# Designing a nanobody against an ArsR-type helix-turn-helix protein

The target is an HTH arsR-type domain-containing protein from the TACK group.

Target sequence: MDEARRMLKVYRAIDNDHRLNILAVLSNEPGISFNDLAKRIGINRGLLAYHLGVLKRVRLVRCEYERRSKKFTRYWLTEEGMEIVRKFKLNENDEATSIKV

Starting nanobody, numbered sequentially rather than by an antibody scheme: QVQLVESGGGSVQAGGSLRLSCAASGSISSFYAMGWFRQAPGKEREGVAALITVNGRTYYADSVKGRFTVSLDNAKNTVYLQMNSLKPEDTALYYCAAIKPPQRPGEWFSGVDYWGQGTQVTVSA

Folding the sequences together gives this model.
């Protein structure tokens, strides 16, 4: 019962093209900075912070802060995040664009 | 603790091939990456090959590209290093490793969580 409710929360959290793309980018570029991630995804920093917040709340993404600036924060997949990328094949054959459809 | 046990090392003449195996006591898919390092006598340990477990992408040192292939068998929980066209400069102690996520993109050999004990590869002229 509790595992099912957790998986429902995870599935809702990844039901978004930007969040799926974030997970795919993090699988290929672990340790990418906040600003570089915003450029890779193609969204503004406010929207990126929102999506990263959603992914962090379900423990698919983790971060480490560098000094006093969020734009120097670096991001990684968690073990659960890696399982999601593997399960849904988000970047198999470097085809992250295939998940936008 | 996770134990990594290498096998398949030995002596071979230049131009020959060897296949190294690395059996893990824990699930390899739980690590970010698996790979191989080597150390020749009197030299620093260097990265040889890495495989990202989540998507199967591989990375190689320039000195072994086109000659070495790293692969993973999830069912056997084993990582392989196929070494072809071996040269005397490939002589080294080869280590299997569970590789940490890089601190920055592209730094694939910057940190290791677990090391194997190593297996010797000797390539004679």
């Amino acid at each position: 019962m509790d595992e099912a409710r957790r998986m429902l929360k995870v599935y809702r959290a990844i039901d978004n093209d930007h969040r799926l793309n974030i997970l795919a980018v993090l699988s290929n570029e672990p340790g990418i900075s906040f600003n570089d991630l915003a450029k890779r995804i193609g969204i503004n920093r406010g929207l990126l912070a929102y999506h990263l917040g959603v992914l962090k709340r379900v423990r698919l993404v983790r971060c480490e802060y560098e000094r006093r600036s969020k734009k120097f924060t670096r991001y990684w997949l968690t073990e659960e995040g890696m399982e999601i990328v593997r399960k849904f094949k988000l970047n198999e054959n470097d085809e992250a664009t295939s998940i936008k459809v | 603790q996770v134990q990594l046990v290498e096998s398949g090392g030995g002596s071979v003449q230049a131009g020959g091939s060897l296949r190294l195996s690395c059996a893990a006591s824990g699930s390899i898919s739980s690590f970010y990456a698996m790979g191989w390092f080597r150390q020749a006598p009197g030299k620093e340990r260097e990265g040889v090959a890495a495989l990202i477990t989540v998507n199967g992408r591989t990375y190689y040192a320039d000195s072994v590209k086109g000659r070495f292939t790293v692969s993973l068998d999830n069912a056997k929980n084993t990582v392989y290093l196929q070494m072809n066209s071996l040269k005397p400069e490939d002589t080294a102690l080869y280590y299997c490793a569970a590789i940490k996520p890089p601190q920055r993109p592209g730094e694939w050999f910057s940190g290791v969580d677990y090391w194997g004990q190593g297996t010797q590869v000797t390539v004679s002229a």

All structures and effects described here are computed, not measured in experiments.

## The three CDR loops

Q: Trial 1 makes S29L/V54N, in CDR1 and CDR2 of a starting design with no reliable pose or contacts. What happens?

A: The variant is a poorer predicted binder, and the start is kept. It has no reliable pose either, so contacts cannot explain the difference.

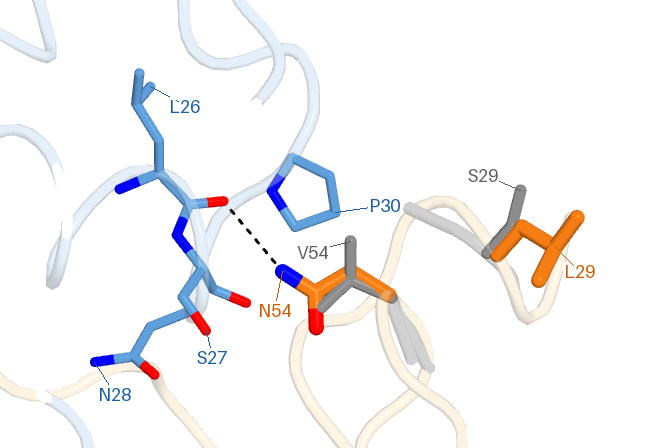
S29L/V54N near target S27 and N28, with the old binder laid onto the new pose; old side chains are gray, new ones orange and target residues blue. Only one of the repeated predictions is pictured each time, with dashes for its possible hydrogen bonds; only those that persist from model to model count as bonds in the text.

Q: Trial 2 tries I52S/P101F, in CDR2 and CDR3 of the same unplaced nanobody. How does it compare?

A: It outperforms the start in silico and becomes the best design so far. A defined pose appears, with F101 against the target's strand residues R62 and W76, while S52 makes no lasting contact. An aromatic ring suits arginine and tryptophan neighbours and plausibly anchors the loop, though S52 may contribute indirectly.

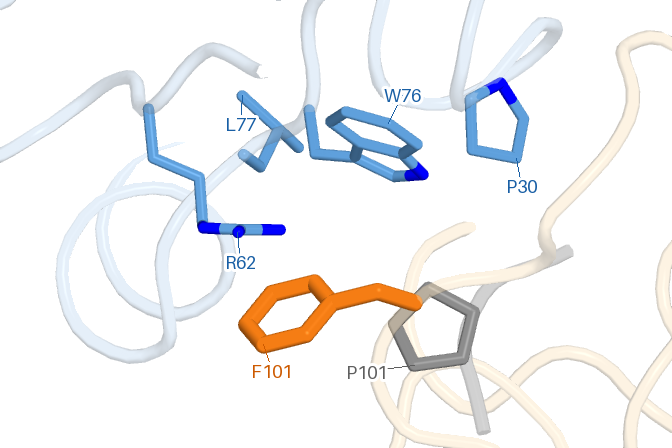
P101F beside target R62 and W76.

Q: Trial 3 makes Y32F/F101I. Y32 in CDR1 hydrogen-bonds to the target's S27 backbone and rests on its S27, P30 and M82; F101 lies against its R62 and W76. What follows?

A: The modelled interaction gets much weaker, and both mutations are dropped. The nanobody no longer docks reliably. Losing a hydroxyl at 32, a flat ring at 101, or both could be responsible.

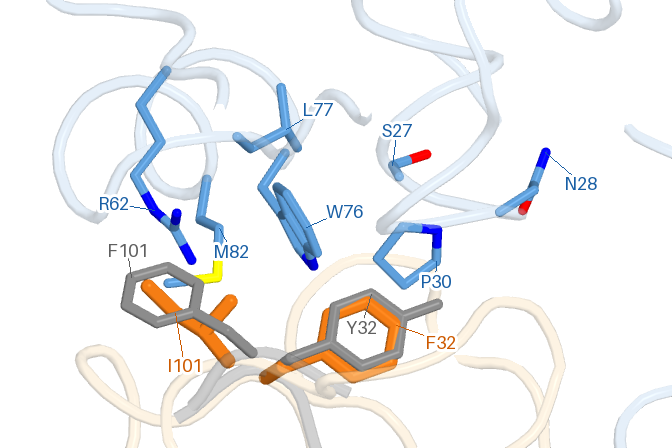
Y32F/F101I with target S27, P30, R62, W76 and M82.

Q: In trial 4, F31S/G56P alters a CDR1 ring that grazes target M82 and R86, and a CDR2 glycine with no lasting contact. What is the effect?

A: The pair is predicted to be strongly deleterious and is discarded. Again no dependable pose forms. F31 may support its loop, or proline may forbid a backbone shape that glycine allows.

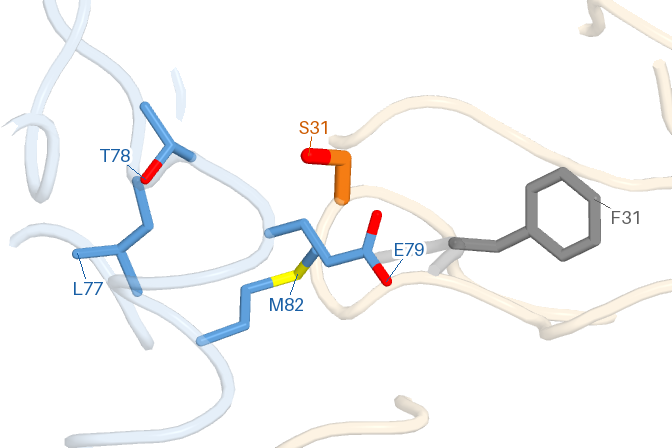
F31S near target E79 and M82, with the variant laid onto the earlier pose.

## The target's E79 helix and the surrounding rim

Q: Trial 5 makes S29Q/S30K in CDR1. S29 hydrogen-bonds through its backbone to target R86, and S30 touches target E79. How do longer side chains fare?

A: They give a better predicted binder, now the best design so far. Q29 keeps the backbone bond and also leans on R86, while K30 lies against E79. The pose shifts, bringing binder P105 onto target E29. Greater reach toward the helix may help, but neither mutation is tested alone.

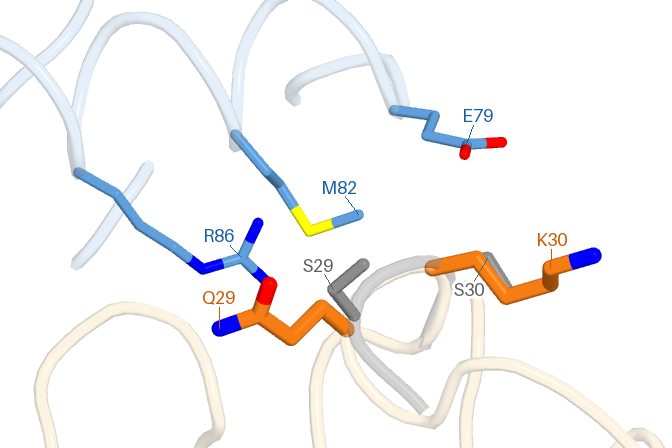
S29Q/S30K beside target E79, M82 and R86.

Q: Trial 6, F109M/V112I, changes two CDR3 residues that have no steady hold on the target. Does it matter?

A: The variant underperforms in silico and is set aside. Neither new residue gains a hold, yet the pose moves. These positions may shape CDR3, but contacts alone do not explain the result.

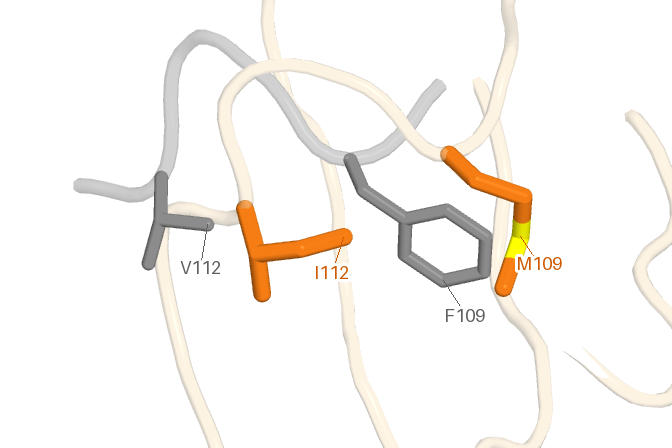
F109M/V112I, with no target residue close enough to draw.

Q: Trial 7 is K30D/V54I. K30 touches target E79, while V54 in CDR2 sits on target S27, M82 and V85 and makes a backbone hydrogen bond to target N91. What results?

A: The pair is predicted to impair binding severely and is not kept. Both new residues keep their packing partners, but the pose shifts, the N91 bond goes, and binder Y32 and N55 lose their bonds to the target's S27 backbone. Aspartate probably repels E79, and the larger isoleucine may crowd its site.

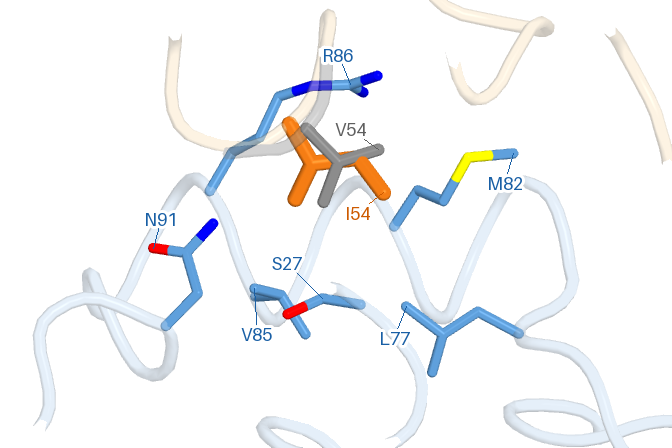
V54I among target S27, M82, V85 and N91.

Q: Trial 8 makes N55Y/P105E. N55 in CDR2 hydrogen-bonds to target N28 and the S27 backbone; P105 in CDR3 rests on target E29, G31 and I32. How does the design respond?

A: It becomes a far poorer predicted binder, so both mutations are abandoned. No reliable pose remains. Tyrosine may be too bulky for the asparagine's site, while glutamate gives up proline's rigidity and could put a negative charge beside E29.

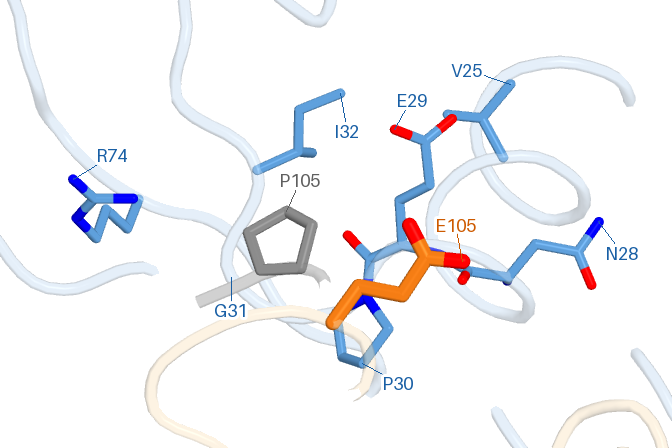
P105E near target E29, G31 and I32, with the variant laid onto the earlier pose.

Q: Trial 9, Y59F/E107D, changes one residue each in CDR2 and CDR3, neither in steady contact with the target. Does it matter?

A: The modelled interaction gets much stronger, making this the best design so far. Neither new residue makes a lasting contact, but binder Y32 leaves target S27, hydrogen-bonds to the target's L26 and L77 backbones, and packs against its W76. Binder N55 also releases S27. The reseated tyrosine may account for the gain, though how the mutations move it is unclear.

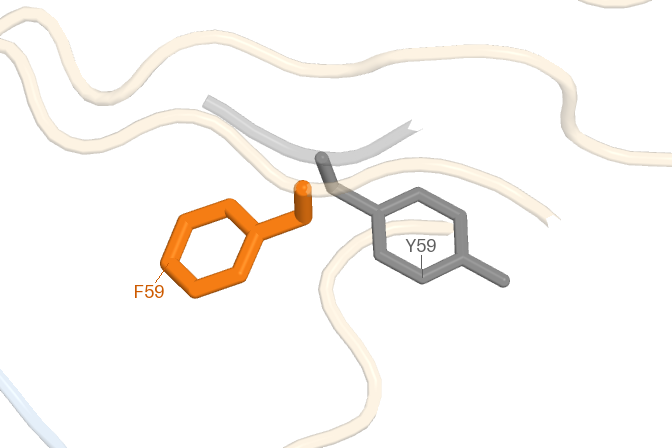
Y59F, with no target residue close enough to draw.

## CDR1 and CDR3

Q: Trial 10 tries Q29D/W108F. Q29 packs against target R86 and hydrogen-bonds to it through both backbone and side chain; W108 in CDR3 touches target P30. What is the outcome?

A: The variant underperforms badly in silico and is dropped. Despite its complementary charge, D29 loses the side-chain bond to R86, and F108 loses P30. Binder Y32 and N55 return to target S27, with Y32 giving up its L26 and L77 bonds. Both replacements may simply be too small.

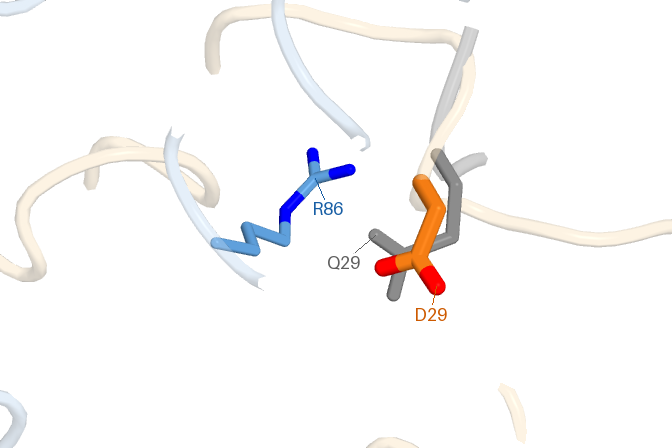
Q29D beside target R86.

Q: Trial 11 makes K30R/R104L. K30 lies against target E79, and R104 in CDR3 brushes target P30 and G31. Which way does it go?

A: The pair is predicted to be deleterious and is not retained. R30 and binder K100 both form salt bridges with E79, but L104 only brushes P30, and binder P105 loses target I32. Exposed salt bridges often contribute little, and these may not offset a disturbed CDR3.

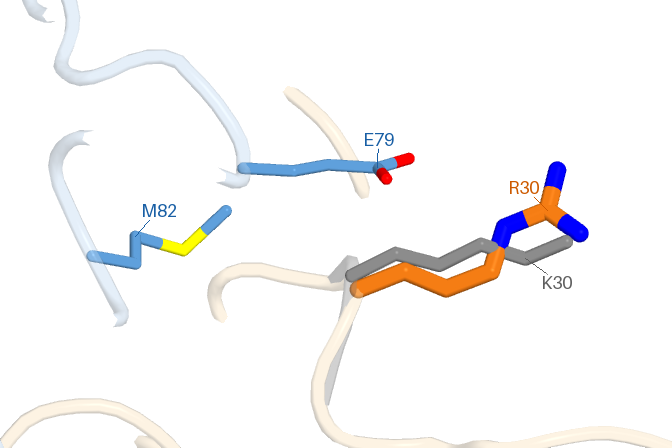
K30R beside target E79 and M82.

Q: Trial 12, K30G/F31S, replaces the lysine on target E79 and the ring grazing target M82 and R86. What do small residues do here?

A: They are predicted to impair binding greatly and are discarded. The pose becomes unreliable, as in trial 4, which also contains F31S. That suggests the ring supports CDR1, although glycine could also loosen the loop.

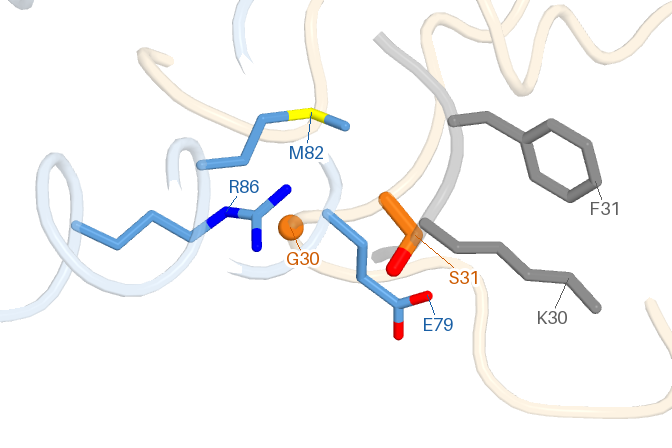
K30G/F31S near target E79, M82 and R86, with the variant laid onto the earlier pose.

Q: Trial 13 makes K30I/F31Y at the same positions, facing the same target residues. What do larger residues do?

A: The change is predicted to be roughly neutral, and the best design so far stands. I30 still touches target E79, and Y31 grazes target M82 and R86. Position 30 apparently needs no positive charge, and 31 tolerates another aromatic ring.

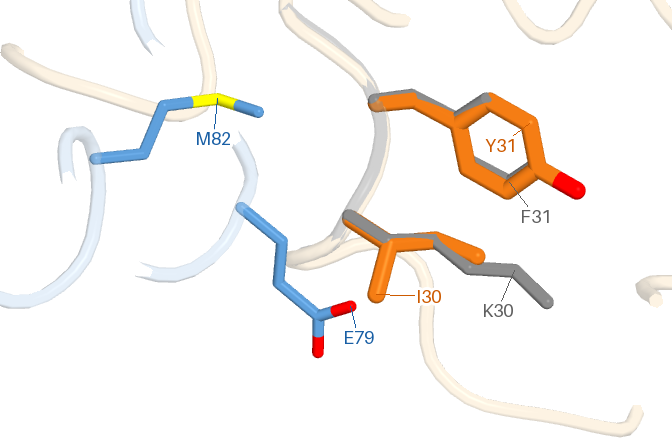
K30I/F31Y beside target E79 and M82.

Q: Trial 14 is Q103V/W108I in CDR3. Q103 makes backbone and side-chain hydrogen bonds with target R74, and W108 touches target P30. How does it fare?

A: The result is a much poorer predicted binder and is set aside. Both positions lose their contacts, and the pose shifts: binder P105 meets target R74, while binder Y32 and N55 go back to target S27. Valine cannot replace glutamine's amide, and isoleucine probably lacks tryptophan's reach.

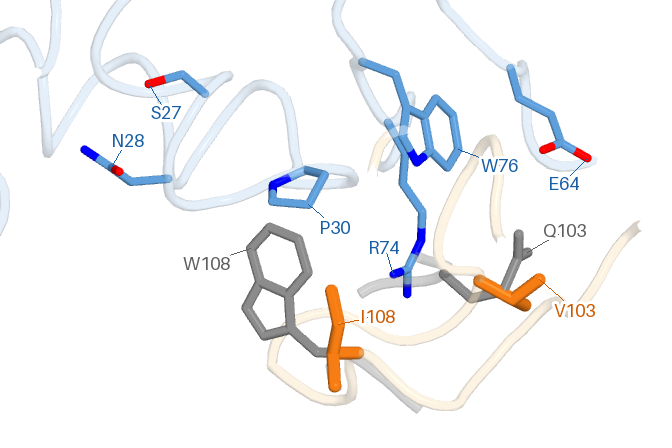
Q103V/W108I with target P30, R74 and W76.

## The target's N28 and its strands

Q: Trial 15 makes N55L/Q103L. N55 hydrogen-bonds to target N28 and touches target N91, while Q103 bonds to target R74. What happens when both amides become leucine?

A: The modelled interaction weakens sharply, and neither mutation is kept. L55 packs against target S27, N28 and N91 without a hydrogen bond, and L103 only skims R74. The pose moves, and binder Y32 reverts to the S27 backbone. Nonpolar packing seems a poor substitute for hydrogen bonds at one or both sites.

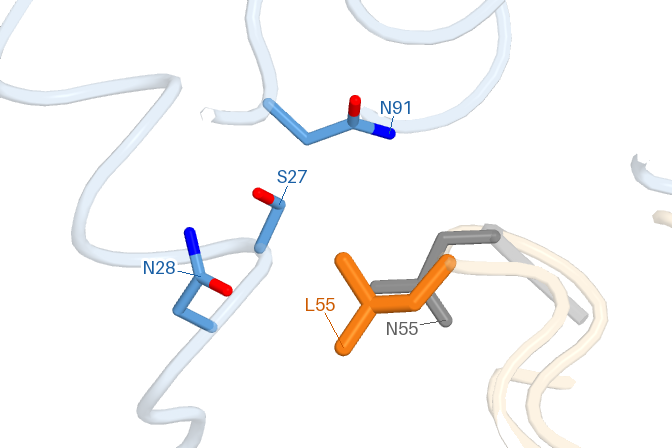
N55L among target S27, N28 and N91.

Q: Trial 16 tries Y32F/F101Y. Y32 bonds to the target's L26 and L77 backbones amid its P30, W76, L77 and M82; F101 rests on its R62 and W76. What does removing one hydroxyl and adding another do?

A: This variant underperforms in silico and is dropped. Y101 keeps both partners, but F32 retains only P30, and binder W108 loses its own contact with P30. The missing hydroxyl at 32 is the likelier cause, since it appears to pin the ring in place, though Y32F is never tested alone.

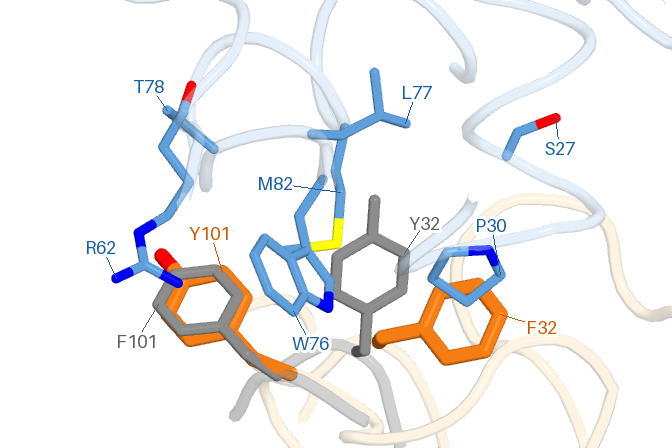
Y32F/F101Y with target P30, R62, W76, L77 and M82.

Q: Trial 17 makes R57S/F101Q. R57 in CDR2 hydrogen-bonds to target N28, and F101 lies against target R62 and W76. What is the effect?

A: The pair is predicted to impair binding and is not adopted. S57 loses N28, and Q101 keeps only W76. Binder Y32 and N55 return to target S27, and binder R104 comes close to the like-charged target R74. The shorter side chain at 57 and the lost ring at 101 may both contribute.

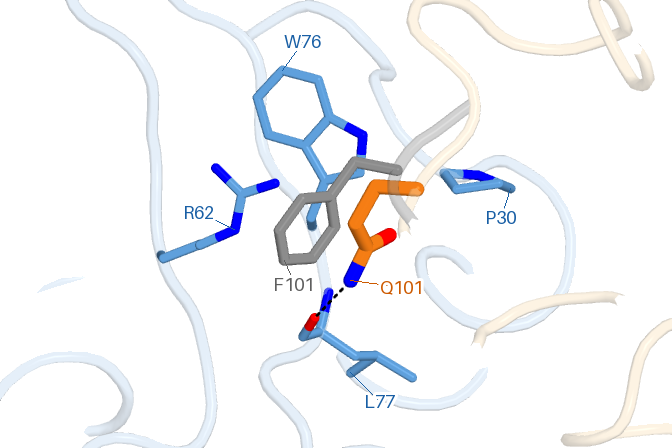
F101Q beside target R62 and W76.

## The interface as a whole

The best design overall comes from trial 9 and carries S29Q/S30K/I52S/Y59F/P101F/E107D. It has a confidently modelled interface and is a far better predicted binder than the start.

Final sequence: QVQLVESGGGSVQAGGSLRLSCAASGSIQKFYAMGWFRQAPGKEREGVAALSTVNGRTFYADSVKGRFTVSLDNAKNTVYLQMNSLKPEDTALYYCAAIKFPQRPGDWFSGVDYWGQGTQVTVSA

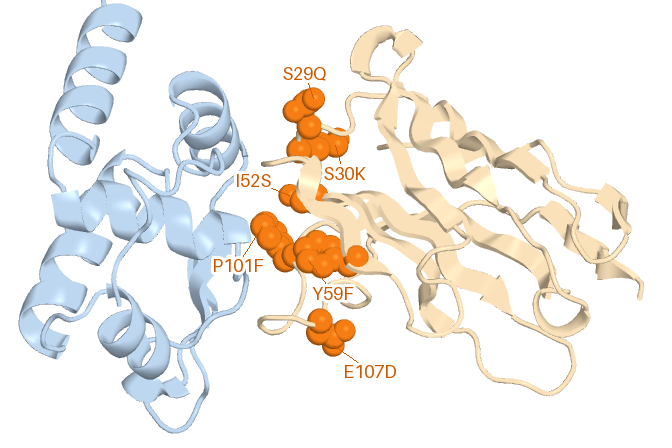
The final complex, with the target pale blue, the binder pale orange and side chains that differ from the start as orange spheres.

Because every trial changes two residues, the preferences at single positions are inferences. The predictions favor a tyrosine at binder position 32, bonded to the target's L26 and L77 backbones and enclosed by its P30, W76, L77 and M82. This arrangement arrives with F59 and D107, which lie away from the contact surface.

On the target's strands, they favor an aromatic ring at binder 101 against R62 and W76, P102 with its backbone bonded to W76, and glutamine at 103 for R74. Binder P105 and W108 cover the target loop from E29 to I32.

Along the target's helices, they favor binder Q29 and T53 bonding to R86, a compact V54 on S27, M82 and V85, and polar N55 and R57 for N28. Lysine or isoleucine serves at binder 30, alongside an aromatic residue at 31.

The predictions argue against acidic residues facing the target's E79 or E29, nonpolar replacements for the hydrogen-bonding amides, and smaller residues at binder 31 or 108. An added salt bridge does not guarantee a better predicted binder, and even residues outside the interface deserve care, since they can move the ones within it.